The site on this START-like domain-containing protein from Bacteroidota posed a mixed chemical problem. Aromatic and aliphatic side chains lay among carboxylates and amides, so a binder had to cover a greasy surface while accommodating the polar groups around it. All structures and binding effects described here were predicted by computation, and none was measured.

Target sequence: MSKQLYTLEYPVRCSPTILFEFLATSNGLGEWFAENVDERNGRFYFGWNGSHEEAEVVDQEEERFIRFHWAGAPKNEYFEFRIDKSEITNQTILVITDFAEKRDIKDQSQLWDYQVKELFHRLGN

Starting nanobody (VHH): QLQLVESGGGLVQAGGSMRLSCAASRNIDLPQMGWHRQAPGKQRELVAKIPILGLYYADSVKGRFTISRDNTKNTVYLQMNSLKVEDTAVYYCAASPGFPDRRYWGQGTQVTVSS

Structure prediction before any mutation:
């Protein structure tokens, strides 16, 4: 069964420089996304529940976005953190793009909401 | 591979109670555990889950069903009270690591509520 692309947006009070460090480095991701994170040669190892999931960085641009591909997933699937700016409010916007089964998107969105809440806590938001 | 095995199903009279168990083949301290059901001629629906963000119950079971977890036994339970004929279904245990979107399913256990 093919997964579908979905996108979530989160306003955040944080400079793009600081936010990108939390999105794109092992130390930063270890503060909110996973229990521990190791990184070697563009491959990330995210630890949860005594095991880990591996992802490769497939594209990035400093202070703009980073895109990951889960090891073993179909080539077209990825997850991405992107930093945008609201033209109306001038707020920084964290944009998360992910793939999930249609029936799972609501549950996956709740997980992202939970993780992003942890990120914002760490950022002092 | 994580394997999930449901037990505790069977025949029960309306108004009765039943407790389902879901045993995991290894540590089940995963961020999402839950129960789904599929009644004859209907799509599988989420009944209850233990997500990171607290408990969820379908509207049709709120106040009657309780989900719980015993990590020392690698087991998740569904306590079903005040059962109705409409609760008749195959009940499935499910577990997820969260990211990536991957779900493990049990084979299901039949619950039949007679009037």
């Amino acid at each position: 069964m093919s997964k579908q692309l979905y996108t979530l947006e989160y306003p955040v009070r944080c400079s793009p420089t600081i936010l990108f460090e939390f999105l794109a480095t092992s130390n930063g991701l270890g503060e909110w996304f996973a229990e521990n994170v190791d990184e070697r040669n563009g491959r990330f190892y995210f630890g949860w529940n005594g095991s880990h999931e591996e992802a490769e960085v497939v594209d990035q641009e400093e202070e703009r976005f980073i895109r990951f591909h889960w090891a073993g997933a179909p080539k077209n699937e990825y997850f991405e953190f992107r930093i945008d700016k609201s033209e109306i409010t001038n707020q920084t916007i964290l944009v998360i793009t992910d793939f999930a089964e249609k029936r799972d998107i609501k549950d996956q969105s709740q997980l992202w909401d939970y993780q992003v809440k942890e990120l914002f806590h760490r950022l002092g938001n | 591979q994580l394997q999930l095995v449901e037990s505790g199903g069977g025949l029960v009279q309306a108004g009765g109670s039943m407790r389902l168990s879901c045993a995991a083949s290894r540590n089940i301290d995963l961020p999402q555990m839950g129960w789904h059901r599929q009644a004859p001629g209907k799509q599988r629906e989420l009944v209850a889950k233990i997500p990171i963000l607290g408990l969820y119950y379908a509207d049709s079971v709120k106040g009657r069903f309780t989900i719980s977890r015993d990590n020392t036994k690698n087991t998740v339970y569904l306590q079903m009270n005040s059962l109705k004929v409409e609760d008749t279904a195959v009940y499935y245990c499910a577990a997820s690591p969260g990211f990536p979107d991957r779900r493990y399913w049990g084979q299901g256990t039949q619950v039949t509520v007679s009037s």

Residues were numbered sequentially along each chain, without an antibody numbering scheme. In the starting model, the binder's CDR3 loop met the target's tryptophans and nearby acids, CDR2 lay against a helix bearing target Asp107 and Tyr114, and CDR1 reached target Asn49. Each variant was made from the best design at that point, called the parent sequence.

## Variant 1: F99P

Following F99P in CDR3, predicted affinity fell sharply relative to the parent sequence. Binder Phe99 had nestled among target Phe33, Trp48, Trp70, Leu111, Trp112 and Gln115, whereas the proline variant could not be placed reliably. Proline removes the aromatic ring and restricts the backbone, and either change could have spoiled the fit in this largely hydrophobic pocket.

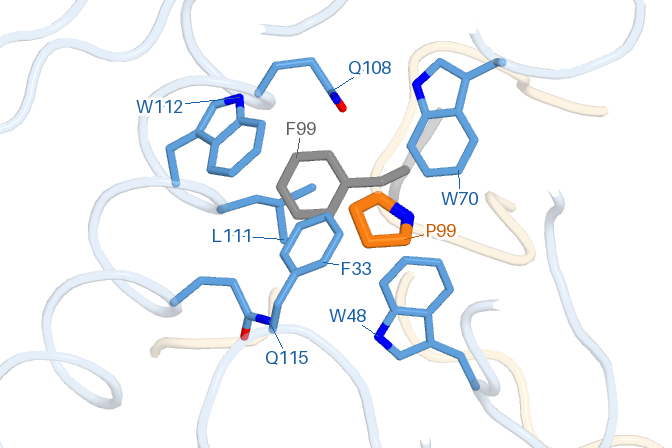
F99P is overlaid on the parent's pose near target Phe33, Trp48, Trp70 and Trp112, with the old side chain gray, the new one orange and target residues blue. These views use one predicted model apiece and draw its polar contacts as dashes; only those that persist from model to model count as bonds in the text.

## Variant 2: D101S and R102T

When D101S and R102T were applied to CDR3, binding was predicted to weaken. Binder Asp101 had hydrogen-bonded to the backbone of target Glu101 and, through its own backbone, to target Lys3. Binder Arg102 had formed a salt bridge with target Glu53. No dependable pose emerged, and the effects of the two mutations could not be separated here.

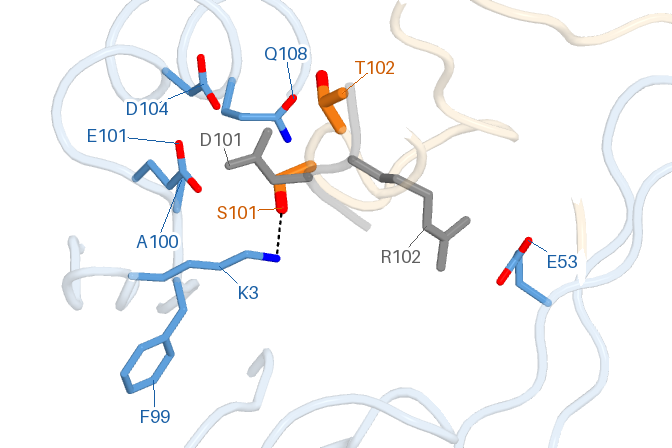
D101S and R102T are shown with target Lys3, Glu53, Glu101 and Asp104.

## Variant 3: D101R

The D101R mutant was expected to bind far less avidly than the parent sequence. Binder Asp101 had sat close to target Asp104, so reversing its charge might have relieved a repulsion, yet the variant found no convincing placement. The short aspartate's hydrogen bonding and its fit against target Ala100 and Gln108 probably mattered more than the nearby like charge.

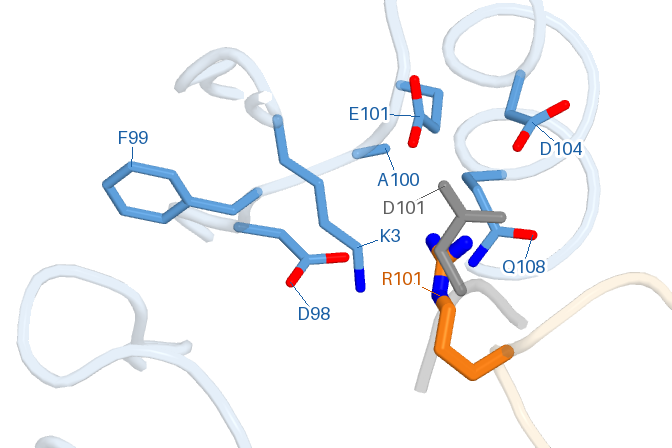
D101R is overlaid on the parent's pose beside target Lys3, Ala100, Glu101 and Asp104.

## Variant 4: R102Y

After R102Y, the modelled binder bound more loosely. Tyrosine could not reproduce the salt bridge to target Glu53, and the pose became uncertain. This variant alone did not distinguish the loss of a charge from the arrival of a bulky ring.

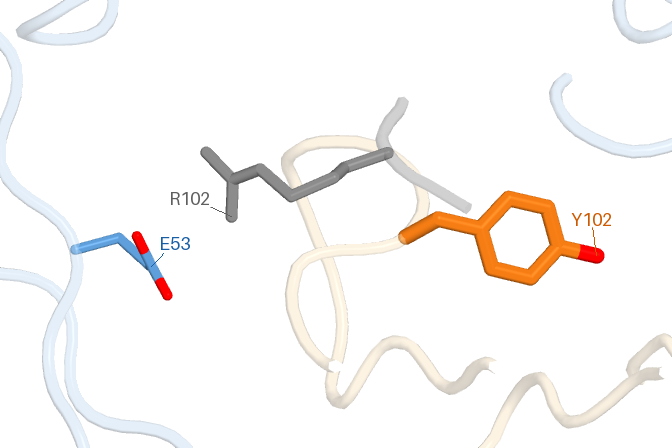
R102Y is shown beside target Glu53.

## Variant 5: F99A

Introducing F99A decreased the binder's predicted affinity. The model gave no trustworthy arrangement of the complex. A methyl group presumably could not fill the space that the phenyl ring had occupied among target Trp48, Trp70 and Trp112.

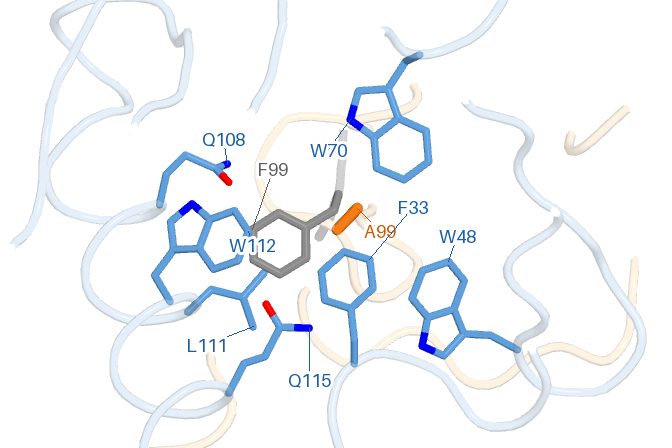
F99A is shown with target Phe33, Trp48, Trp70, Leu111 and Trp112.

## Variant 6: P51V

Under P51V in CDR2, computed binding improved, and this variant became the parent sequence. Neither proline nor valine touched the target consistently. Elsewhere, binder Leu30 settled against target Asn49, while binder Leu53 left target Tyr114. These contacts did not readily explain the gain, although releasing proline's backbone constraint may have let the loops adjust.

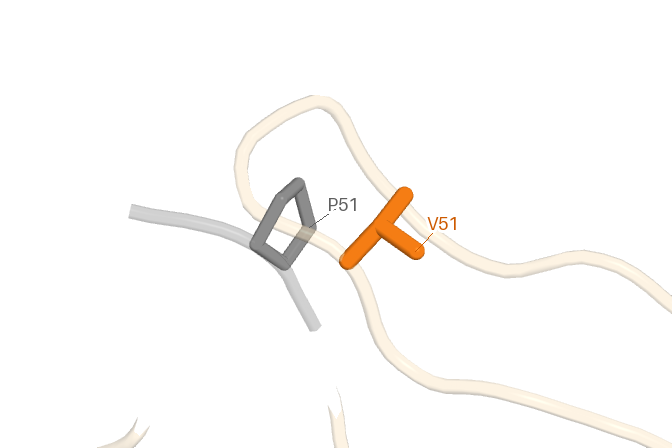
P51V is shown with no target residue close enough to be drawn.

## Variant 7: P100G

Following P100G in CDR3, predicted affinity dropped far below that of the new parent. Binder Pro100 had rested on target Glu53 and Trp70, both in strands, but glycine only grazed them. The pose shifted: binder Lys49 swapped its salt bridge from target Asp107 to Asp104, and binder Asp101 lost target Lys3 and Ala100. Proline probably supplied both a packing surface and a loop shape that positioned its neighbours.

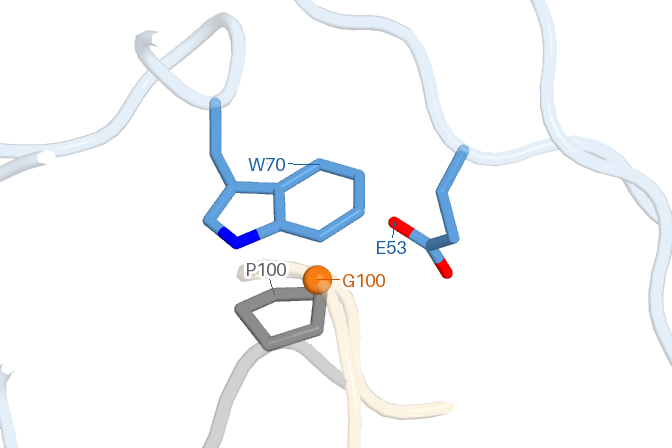
P100G is shown against target Glu53 and Trp70.

## Variant 8: F99V

With F99V applied, the hold on the target was predicted to weaken greatly. The binder could no longer be positioned with confidence. Valine is hydrophobic, but its short, branched side chain likely could not span the pocket as phenylalanine had.

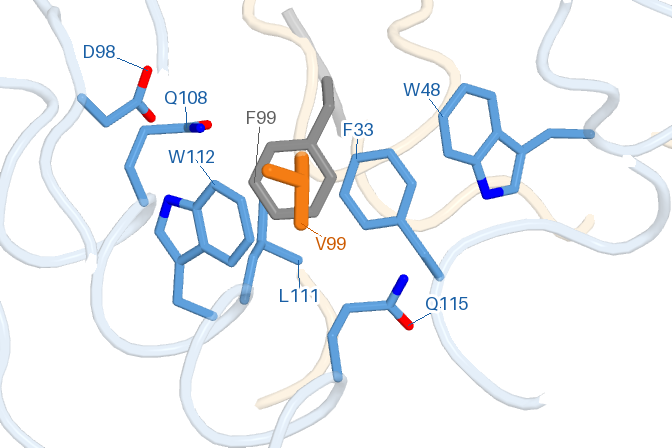
F99V is shown with target Phe33, Trp48, Leu111 and Trp112.

## Variant 9: P100L

The P100L mutant was expected to bind much less avidly than its parent. No reliable pose showed whether leucine could take over the contacts with target Glu53 and Trp70. Since both a smaller and a larger residue had fared badly, proline's particular geometry appeared to matter.

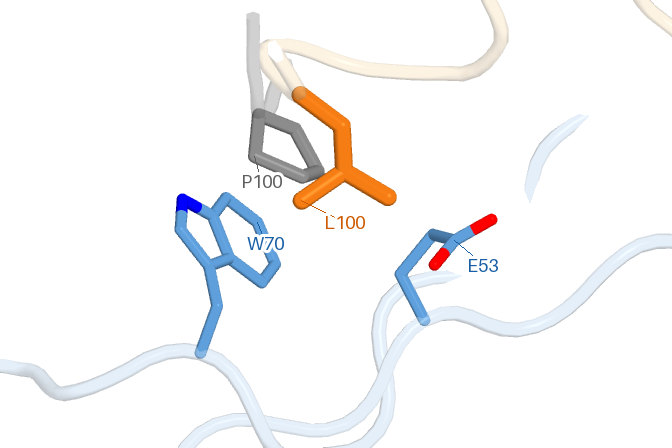
P100L is shown beside target Glu53 and Trp70.

## Variant 10: R102Y

After R102Y, now made in the parent carrying Val51, the binder was predicted to bind far more loosely. The arginine that paired with target Glu53 was again removed, and the placement was again doubtful. The change in CDR2 had evidently not made tyrosine acceptable here.

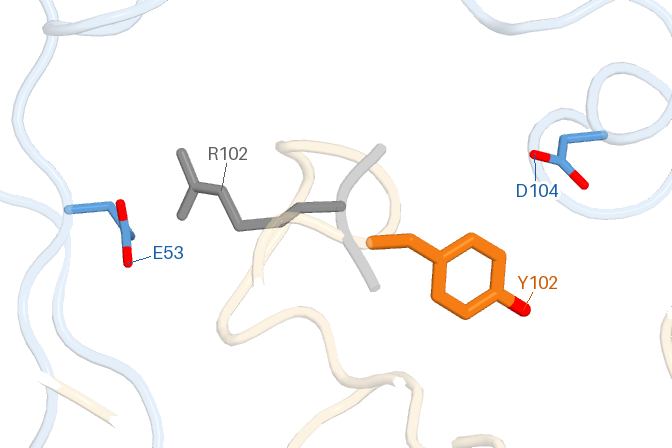
R102Y is shown with target Glu53 and Asp104.

## Variant 11: S96F and P97L

Introducing S96F and P97L into CDR3 increased predicted affinity, and both mutations were carried forward. Neither original residue had made a lasting contact. Binder Phe96 now lay against Asp104 and Asp107 on the target helix, and binder Leu97 reached target Glu53. Binder Arg103 also gained a salt bridge to target Asp107 and no longer sat near the target's own Arg103, while binder Leu53 lost contact with target Gln110.

The larger side chains probably helped by covering more surface and improving the charge pairing nearby. Neither was tested alone, so the credit belonged to the pair.

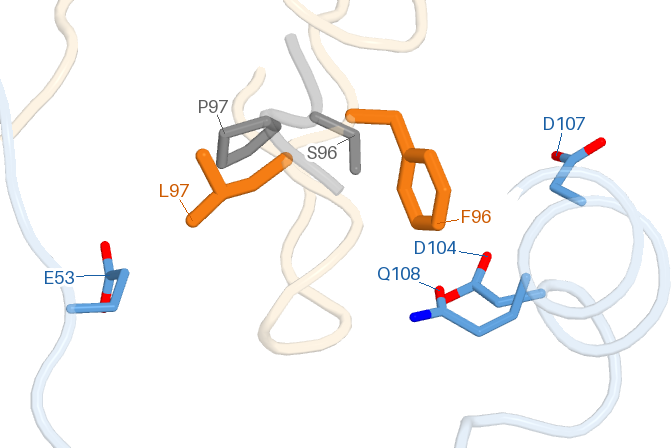
S96F and P97L are shown with target Glu53, Asp104, Asp107 and Gln108.

## Variant 12: R102T

Under R102T, computed binding was roughly preserved, and the parent sequence kept its arginine. Threonine gave up the salt bridge to target Glu53 and made no stable contact in its place, so that bridge seemed dispensable in this background. The earlier losses may therefore have owed more to tyrosine's bulk and, in the double mutant, to D101S, although those variants had different parents.

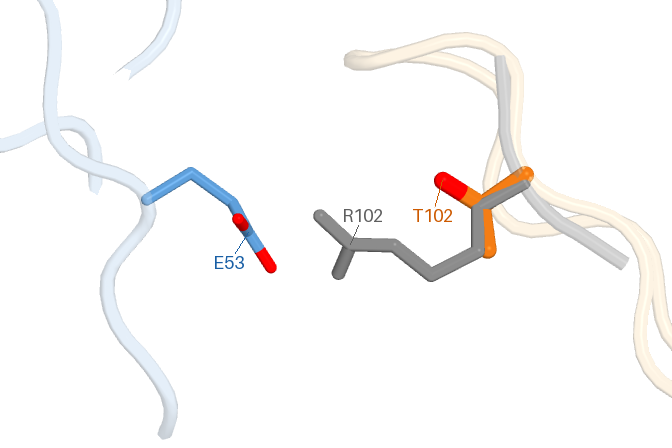
R102T is shown beside target Glu53.

## Variant 13: F99L and P100Y

Following F99L and P100Y, predicted affinity decreased steeply from the parent's level. The mutations replaced both the ring in the hydrophobic pocket and the proline against target Trp70, and no credible pose remained. The result agreed with the single mutations at these positions but did not reveal either one's share.

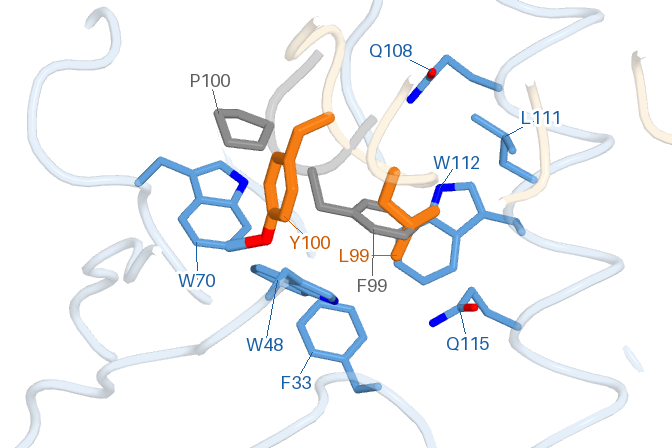
F99L and P100Y are shown with target Phe33, Trp48, Trp70 and Trp112.

## Variant 14: D29T

When D29T was applied to CDR1, the modelled association weakened. The backbone of binder Asp29 had hydrogen-bonded to Asn49 in a target loop, which threonine scarcely reached. In CDR3, binder Phe96 and Arg103 both lost target Asp107. A branched side chain may have altered the local backbone, with effects that spread across the interface.

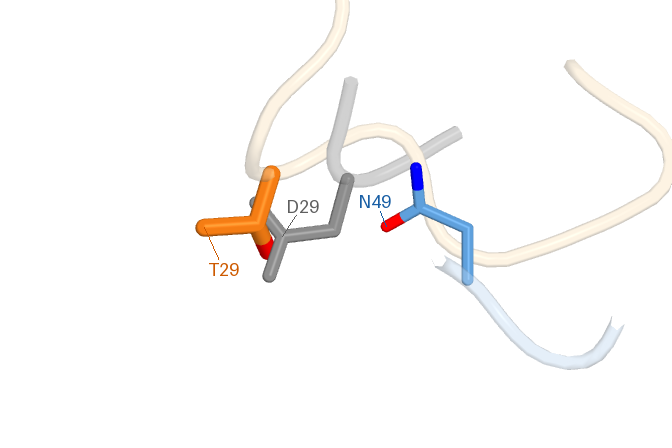
D29T is shown beside target Asn49.

## Variant 15: F99H

The F99H mutant was expected to bind far less avidly than the parent sequence. Its position on the target was unresolved. Histidine keeps a flat ring but is smaller and more polar than phenylalanine, and its nitrogens were probably costly to bury among the target's tryptophans.

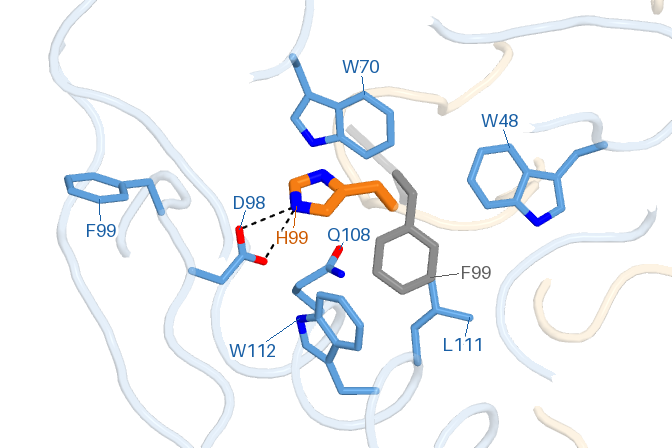
F99H is shown with target Trp48, Trp70, Leu111 and Trp112.

## Variant 16: N27Y and F99W

After N27Y in CDR1 and F99W in CDR3, predicted binding was much looser. Binder Asn27 had leaned on target Asn49, which tyrosine only brushed, while tryptophan met the same pocket residues as phenylalanine. Binder Pro31 lost target Leu111, binder Gln32 lost a hydrogen bond to target Asp107, and binder Asp29 approached the like charge of target Glu35.

New contacts, including binder Ile52 against target Leu111, did not compensate. The larger indole may have displaced the surrounding loops, but N27Y could also have been responsible.

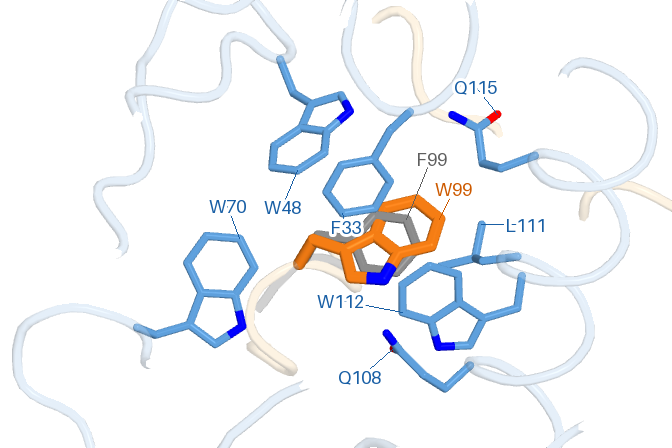
F99W is shown among target Phe33, Trp48, Trp70, Leu111 and Trp112.

## Variant 17: D29Y and L30W

Introducing D29Y and L30W into CDR1 greatly decreased predicted affinity. Binder Tyr29 traded the backbone hydrogen bond for packing against target Glu35, Trp48 and Asn49. Binder Leu30 had only skimmed target Asn49, whereas tryptophan lay against target Leu111, Tyr114 and Gln115. As with D29T, binder Phe96 and Arg103 lost target Asp107, suggesting that the added aromatic contact came at the expense of more useful interactions.

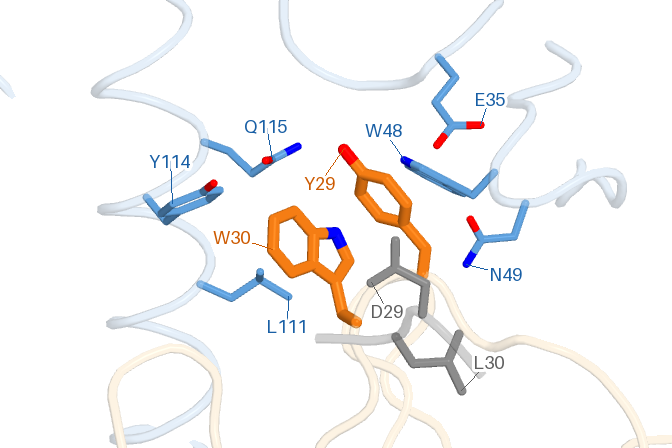
D29Y and L30W are shown with target Glu35, Trp48, Asn49, Leu111 and Tyr114.

## Variant 18: R26L

Under R26L in CDR1, computed binding was impaired. Binder Arg26 had made only glancing contact with target Asn49 and Ser51, and leucine made none that persisted. The hydrogen bond from binder Asp29 to target Asn49 disappeared, and the Arg103 residues of the two chains drew close. The effect was plausibly indirect, acting through the position of the loop.

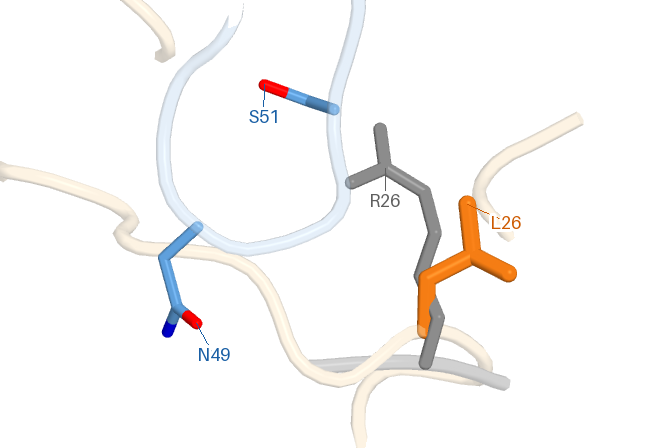
R26L is shown near target Asn49 and Ser51.

## Variant 19: G54D

Following G54D in CDR2, predicted affinity rose above the parent's, and the mutation was kept. Glycine had made no regular contact, whereas aspartate hydrogen-bonded to target Tyr114, whose hydroxyl is a natural donor for a carboxylate. Binder Val51 also closed against target Gln110 and Tyr114, and binder Lys49 gained a hydrogen bond to that glutamine. The new bond probably helped seat CDR2 along the helix.

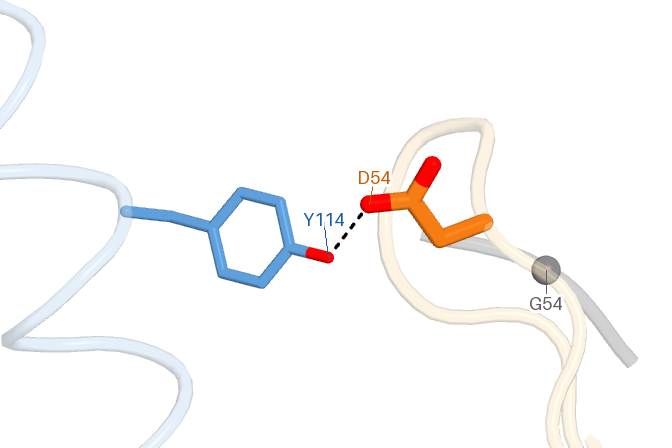
G54D is shown beside target Tyr114.

## The resulting design

The best design combined P51V, G54D, S96F and P97L. It was predicted to bind far better than the starting nanobody, and its interface was modelled with confidence.

Final sequence: QLQLVESGGGLVQAGGSMRLSCAASRNIDLPQMGWHRQAPGKQRELVAKIVILDLYYADSVKGRFTISRDNTKNTVYLQMNSLKVEDTAVYYCAAFLGFPDRRYWGQGTQVTVSS

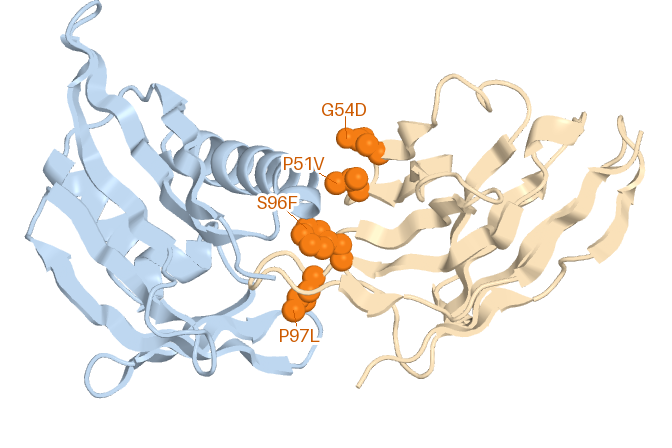
The final complex is shown with the target pale blue, the binder pale orange and the side chains that differ from the start as orange spheres.

The predictions favored an interface built around the binder's CDR3. It called for phenylalanine at 99 in the tryptophan-lined pocket, proline at 100 against target Glu53 and Trp70, and a short, hydrogen-bonding aspartate at 101. Large hydrophobic residues at binder positions 96 and 97 helped as a pair, with binder Arg103 bridging to target Asp104 and Asp107. Along the target helix, the models favored valine at binder position 51 and aspartate at 54 to accept a hydrogen bond from target Tyr114.

The binder changes to avoid were smaller, aliphatic or polar replacements for Phe99, loss of Pro100, charge reversal at 101, and tyrosine at 102, where threonine was tolerated. CDR1 was best left with Arg26 and Asp29, keeping the backbone near target Asn49, and adding aromatic bulk to that loop brought no predicted benefit in the combinations tried.